Side-chain swaps in a minibinder against a VRR-NUC domain-containing protein

The surface this binder covered was a patch of largely hydrophobic strands on a VRR-NUC domain-containing protein, bordered by loops and charged helices. The binder was a helical protein of 66 residues. Every structure and outcome here came from prediction, and no binding was measured.

Target sequence: MQRENDIERYLVKQMKDLGALCLKWTSPGTRGVPDRIVIYANHVYFVELKAPGKKPRADQVLMIEKIKDRGGEVFVISTKEEVKRFVDNLEDDREEADREYYDWIDERDQDEWFADEED

Starting binder: SRLRWAIMRVLRKMAERGDGIAAVLLRQLLEAPEEEVRQWARPGAEYIIEHGGEEPARDIRELLAQ

Folding the sequences together gives this model.
């Protein structure tokens, strides 16, 4: 039977093999933040890890919904099979992520968040 | 860079509302073991302070004052 720590170690290894960053998210004063911040290519994904058969707590659900509501991508993962599907999602997303990035490169002078960027 | 874009874009999204999420995320990114993550978290903080909504900007100022 898979435990949450086993699943987290598997996720971390799969992200390393993929070339993704997989950061621990710990916020002692804030309830319900996801466990991991994954950065792959030019996208950020948030991952909540649970033991199989367990569901996020109410405070975790509220935080996940807040993040999703403003366009964040959040995954709840409780098995190694779900980690494998997450990897597939990242790889499937790569082509669109690349298009979004290059579209931004073409227009970045007009984006006030990046207007002073020097290459 | 792709990393800069990823970090600043996610901080922009989280800063759309003044419920403190952007500050919580920013704190985590500023403390990341990877220098390149820390490198791009700082400009994101400065941009939110200068151009963000009033409440997200206040949250970031309070974080940085610690």

The first design put threonine in place of both Leu3 and Arg4, glutamine in place of Asp19 and tryptophan in place of Leu25. With these present, the predicted hold loosened sharply from the start, and no reliable pose emerged. Leu25 had rested against target Trp25, Ile37 and Phe46, Leu3 against target Leu21 and Ile39, and both charged residues had formed salt bridges. Any of those changes could have mattered.

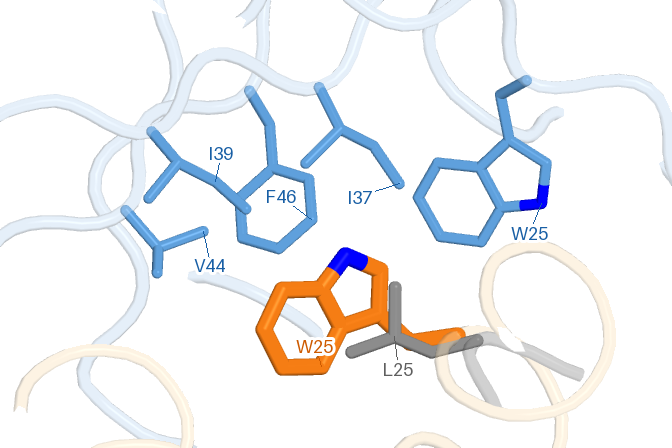
Tryptophan in place of Leu25 near target Trp25, Ile37 and Phe46, with the old side chain gray, the new orange and target residues blue. Throughout, dashed lines are the polar contacts of just the one model drawn; the text follows the consensus of the predictions, so the two can differ.

Next came lysine in place of Arg17 and leucine in place of Ile21: probably tighter than the starting binder. Lys17 gave up a salt bridge to target Asp69 but no longer put a positive charge close to target Arg70. Leu21 traded target Lys66 for the more hydrophobic Ile67, keeping Met63 and Arg70. Either could have helped, and this became the running best.

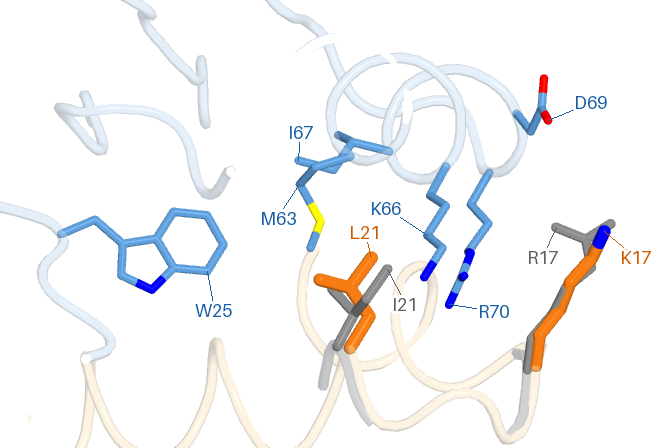
Leucine in place of Ile21 and lysine in place of Arg17, with target Met63, Ile67, Asp69 and Arg70.

Once arginine went in place of Lys17 and asparagine in place of Gln28, the modelled grip was looser than the running best's. Asn28 kept the hydrogen bonds to the backbone of target Lys24 and Thr26. Arg17 regained its salt bridge but again approached target Arg70, so repulsion was a plausible cost.

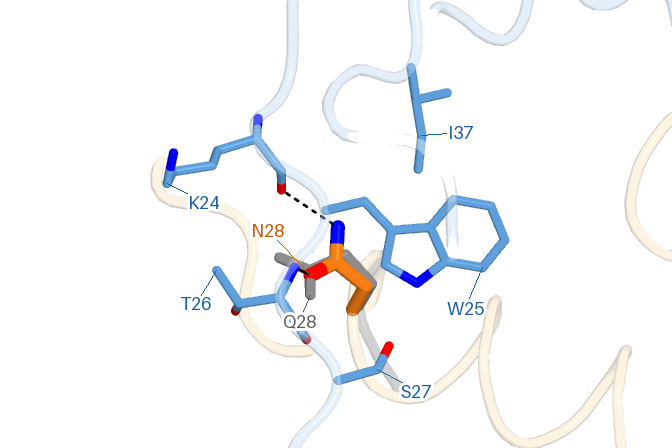
Asparagine in place of Gln28, with target Lys24, Trp25 and Thr26.

With lysine in place of Arg2 and threonine in place of Trp5, the predicted hold tightened, and both were carried forward. Lys2 kept the salt bridge to target Asp98, while Thr5 touched target Asn42 but shed tryptophan's packing on Tyr101, Trp104 and Phe114. Those losses hardly explained a gain, though binder Arg4, Tyr47 and His51 made new contacts around target Asp111 and Trp113.

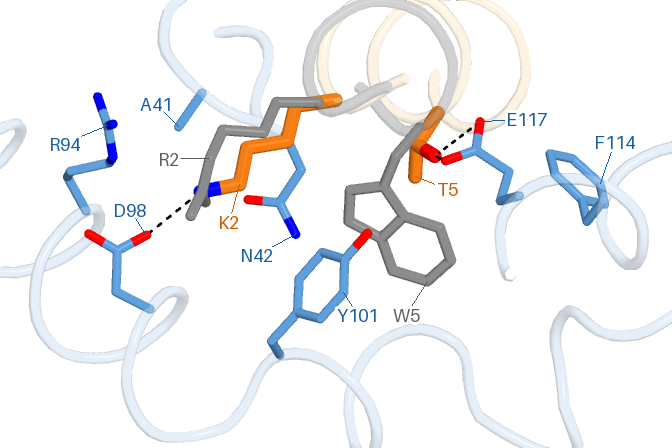
Lysine in place of Arg2 and threonine in place of Trp5, with target Asn42, Asp98, Tyr101 and Phe114.

Then came arginine in place of Ser1 and valine in place of Leu21: probably much looser than the running best. Position 1 only grazed the target either way. The shorter Val21 lost target Met63 and Arg70 and packed on Lys66 instead, making it the likelier cause.

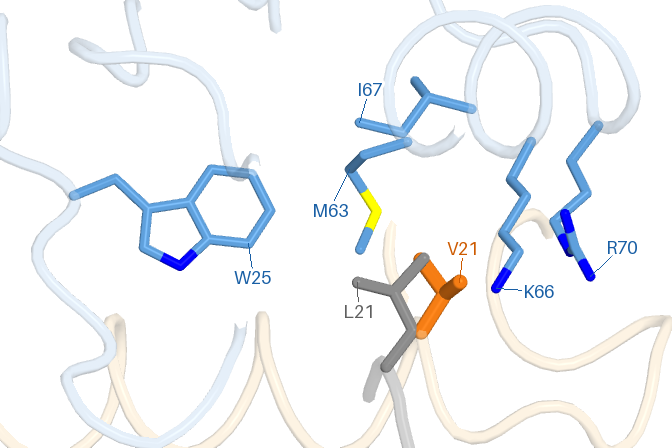
Valine in place of Leu21, with target Met63, Lys66 and Arg70.

Once tryptophan went in place of Val10 and lysine in place of Tyr47, the computed grip weakened greatly. Val10 had sat against target Val44 and Phe46; the bulky indole left Phe46 for Arg70, Gly71 and Gly72, suggesting it did not fit. Lys47 also lost tyrosine's hydrogen bond to target Asp111.

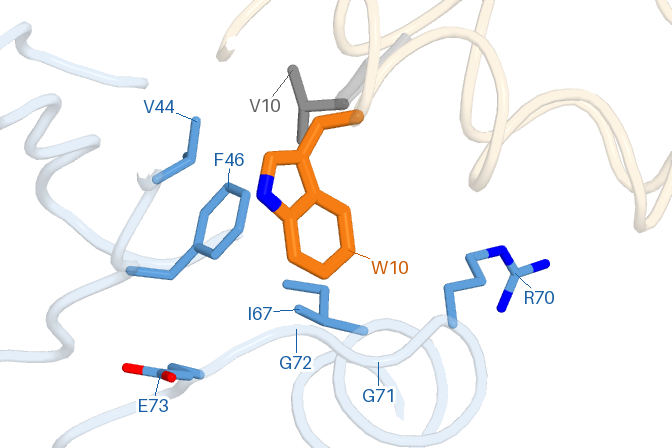
Tryptophan in place of Val10, with target Val44, Phe46, Arg70 and Gly71.

With leucine in place of Ala6 and phenylalanine in place of His51, the predicted hold loosened sharply. Leu6 added target Val44 to alanine's contacts with Asn42 and His43, but binder Lys2 and Leu3 lost packing, perhaps because the larger side chain pushed the helix away. Phe51 lost histidine's contact with target Trp113.

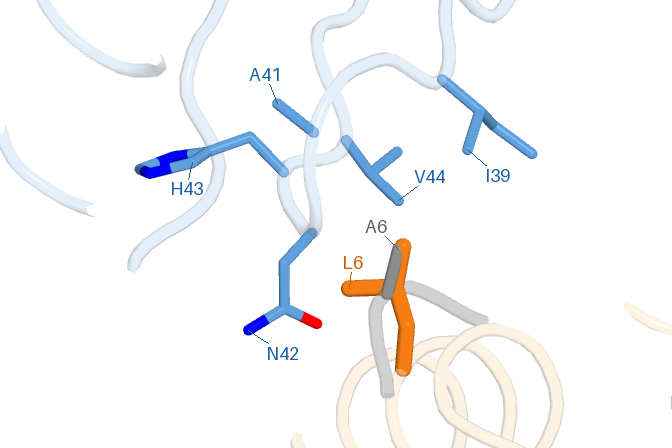
Leucine in place of Ala6, with target Asn42, His43 and Val44.

The next design had tryptophan in place of Glu16 and leucine in place of His51: probably looser than the running best. Trp16, like the glutamate, only brushed target Arg70, so its bulk bought little. Leu51 also let go of target Trp113.

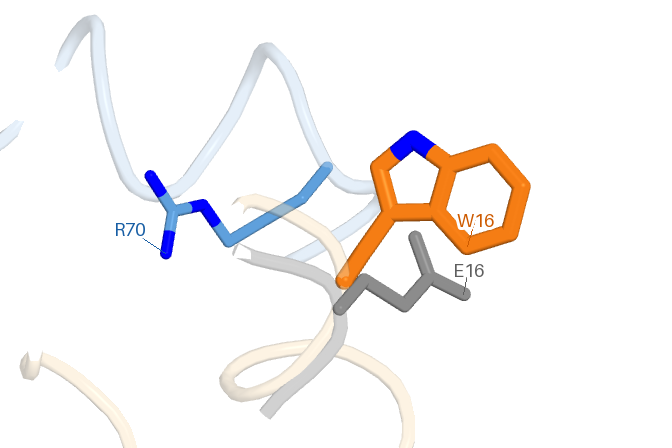
Tryptophan in place of Glu16, with target Arg70.

Once aspartate went in place of Ser1 and glutamine in place of Lys13, the modelled grip weakened. Asp1 lost a faint contact with target Glu117, and position 13 still skimmed target Arg70 and Gly71. These contacts explained little, though binder Ile7, Met8 and Tyr47 lost interactions elsewhere.

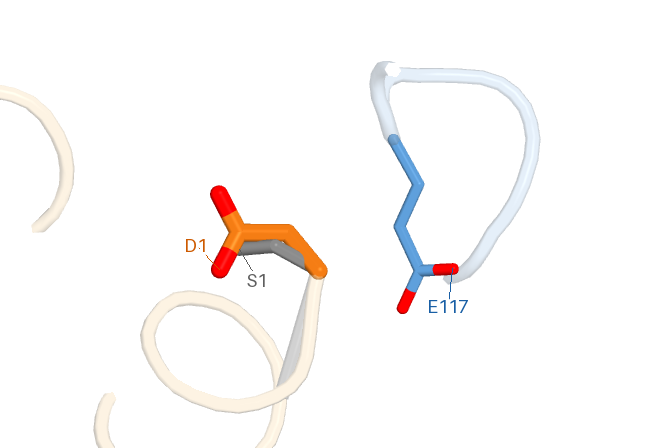
Aspartate in place of Ser1, with target Glu117.

With serine in place of both Ala6 and Val24, the predicted hold loosened greatly. Ser6 hydrogen-bonded to the backbone of target Val44, and Ser24 to target Trp25 and Ser27, but the pose shifted. The new bonds apparently could not replace the lost packing, including valine's against target Trp25 and Thr30.

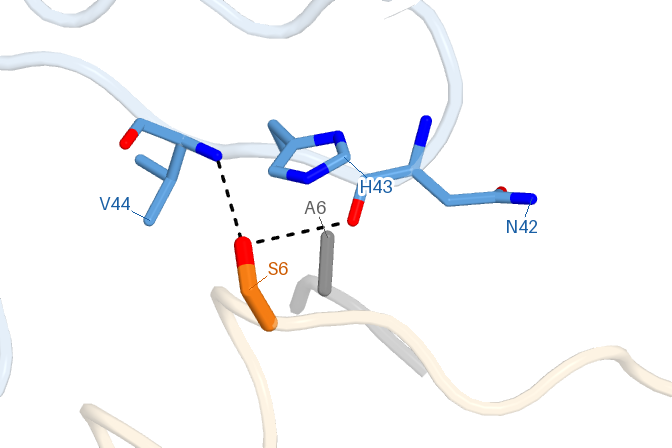
Serine in place of Ala6, with target Asn42, His43 and Val44 and the old binder laid onto the new pose.

Then came lysine in place of Arg4 and alanine in place of Leu21: probably far looser, with no dependable pose. Arg4 had hydrogen-bonded to the backbone of target Trp113, and alanine was presumably too short to fill leucine's space against target Met63 and Arg70.

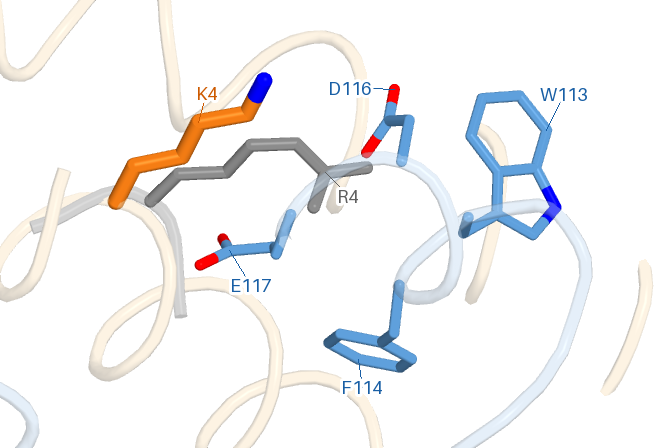
Lysine in place of Arg4, laid onto the earlier design's pose, with target Trp113 and Phe114.

Once lysine went in place of Arg4, phenylalanine in place of both Arg9 and Leu25, and asparagine in place of Leu21, the expected grip was much weaker, again without a trustworthy pose. Arg9 had been peripheral, but Leu21 had packed on target Met63 and Leu25 on target Trp25 and Phe46. A polar amide and a rigid ring may have suited those spots poorly.

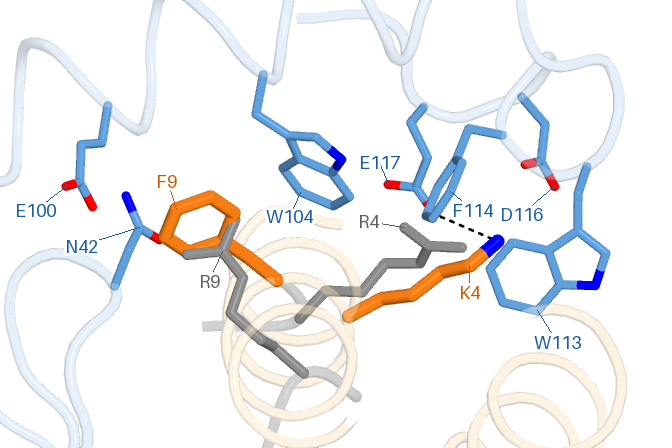
Lysine in place of Arg4 and phenylalanine in place of Arg9, with target Asn42, Trp104, Trp113 and Phe114.

With arginine in place of Lys2, phenylalanine in place of Met8, lysine in place of Arg12 and proline in place of Gly53, the predicted hold tightened, giving a new running best. Arg2 kept lysine's contacts, Phe8 left target Trp113 and Phe114, and Lys12 dropped a salt bridge to target Asp109. Binder Lys13 gained a hydrogen bond to the backbone of target Gly71, but the contacts did not really explain the improvement. Pro53, away from the target, may have stiffened its loop.

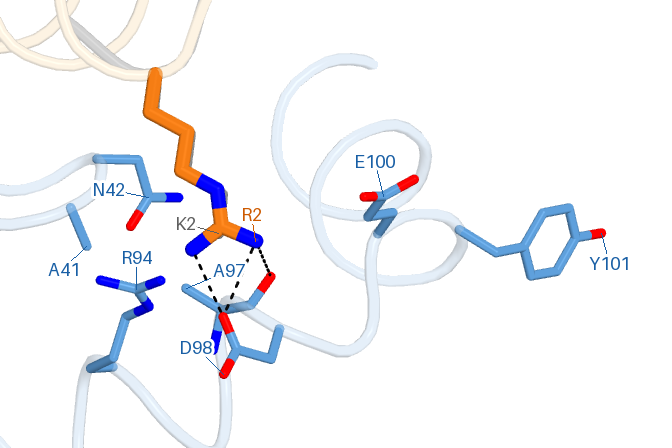
Arginine in place of Lys2, with target Ala41, Asn42, Arg94 and Asp98.

Next were isoleucine in place of Lys13, phenylalanine in place of both Ala15 and Gln28, and methionine in place of Leu21: probably much looser, and in a shifted pose. Phe28 packed along target Leu23 to Trp25 but could not make glutamine's hydrogen bonds. Ile13 lost the bond to target Gly71, Met21 traded target Arg70 for Trp25, and Phe15 stayed clear of the target.

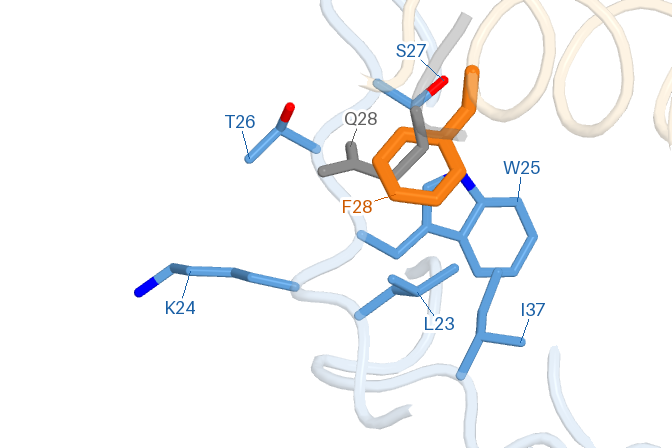
Phenylalanine in place of Gln28, with target Leu23, Lys24, Trp25 and Ile37.

Once arginine went in place of Lys12 and asparagine in place of Gln28, the modelled grip about matched the running best's, which was retained. Arg12 gained a salt bridge to target Asp111 and packing on Trp113. Asn28 lost target Ile37 but kept both backbone bonds. This hinted that Arg17 had been the problem in the earlier Asn28 design, though Arg12 might have masked a cost here.

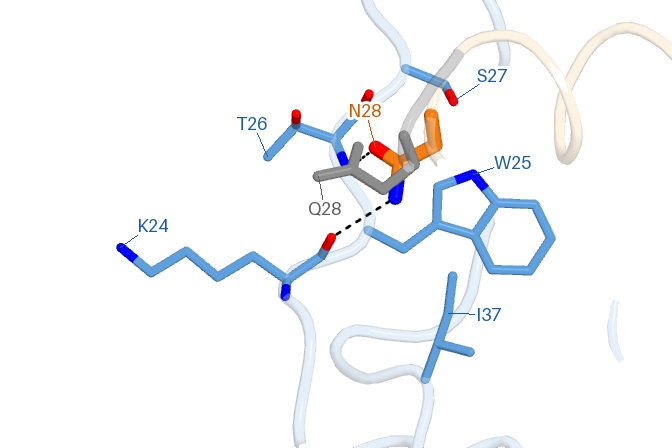
Asparagine in place of Gln28, with target Lys24, Thr26 and Ile37.

With serine in place of Arg9, alanine in place of Lys13, arginine in place of Gln28 and phenylalanine in place of Tyr47, the predicted hold stayed about level, and none was kept. Ser9 lost only faint contacts, and Ala13 gave up the bond to target Gly71. Arg28 still bonded to the backbone of target Lys24, while Phe47 packed on target Glu112 and Trp113, possibly offsetting the losses.

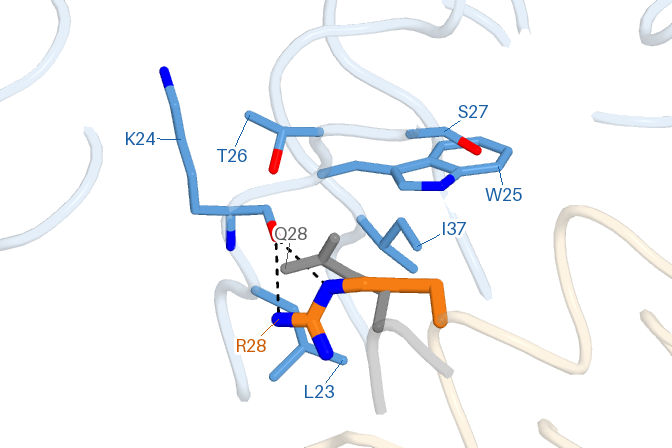
Arginine in place of Gln28, with target Lys24, Trp25 and Thr26.

The best design overall carried Thr5, Phe8, Lys12, Lys17, Leu21 and Pro53, with Arg2 restored. It was predicted to bind far better than the start, with a confidently modelled interface.

Final binder: SRLRTAIFRVLKKMAEKGDGLAAVLLRQLLEAPEEEVRQWARPGAEYIIEHGPEEPARDIRELLAQ

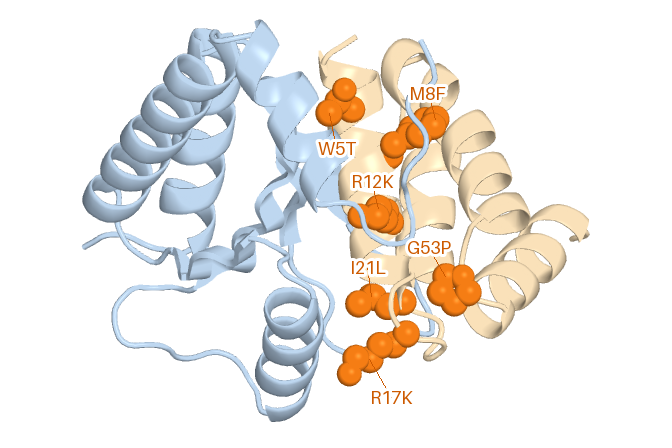
The final complex, with the target pale blue, the binder pale orange and side chains that differ from the start as orange spheres.

Since swaps always came in groups, the lessons for single positions were inferences. The predictions favored moderately sized hydrophobic side chains in the core: binder Val10 on target Val44 and Phe46, Leu21 on Met63 and Arg70, Val24 on Trp25 and Thr30, and Leu25 on Trp25 and Phe46, with a small Ala6 against Asn42 and His43.

At the rim, they favored a positive residue at binder position 2 for target Asp98, Asp19 and Lys17 beside target Arg70, and a hydrogen-bond donor at 28 for the backbone of target Lys24. Extra contacts around target Trp113 brought no consistent benefit. The changes to avoid, on these predictions, were aromatics at 10, 25 or 28, leucine or serine at 6, serine at 24, and valine, alanine, asparagine or methionine at 21.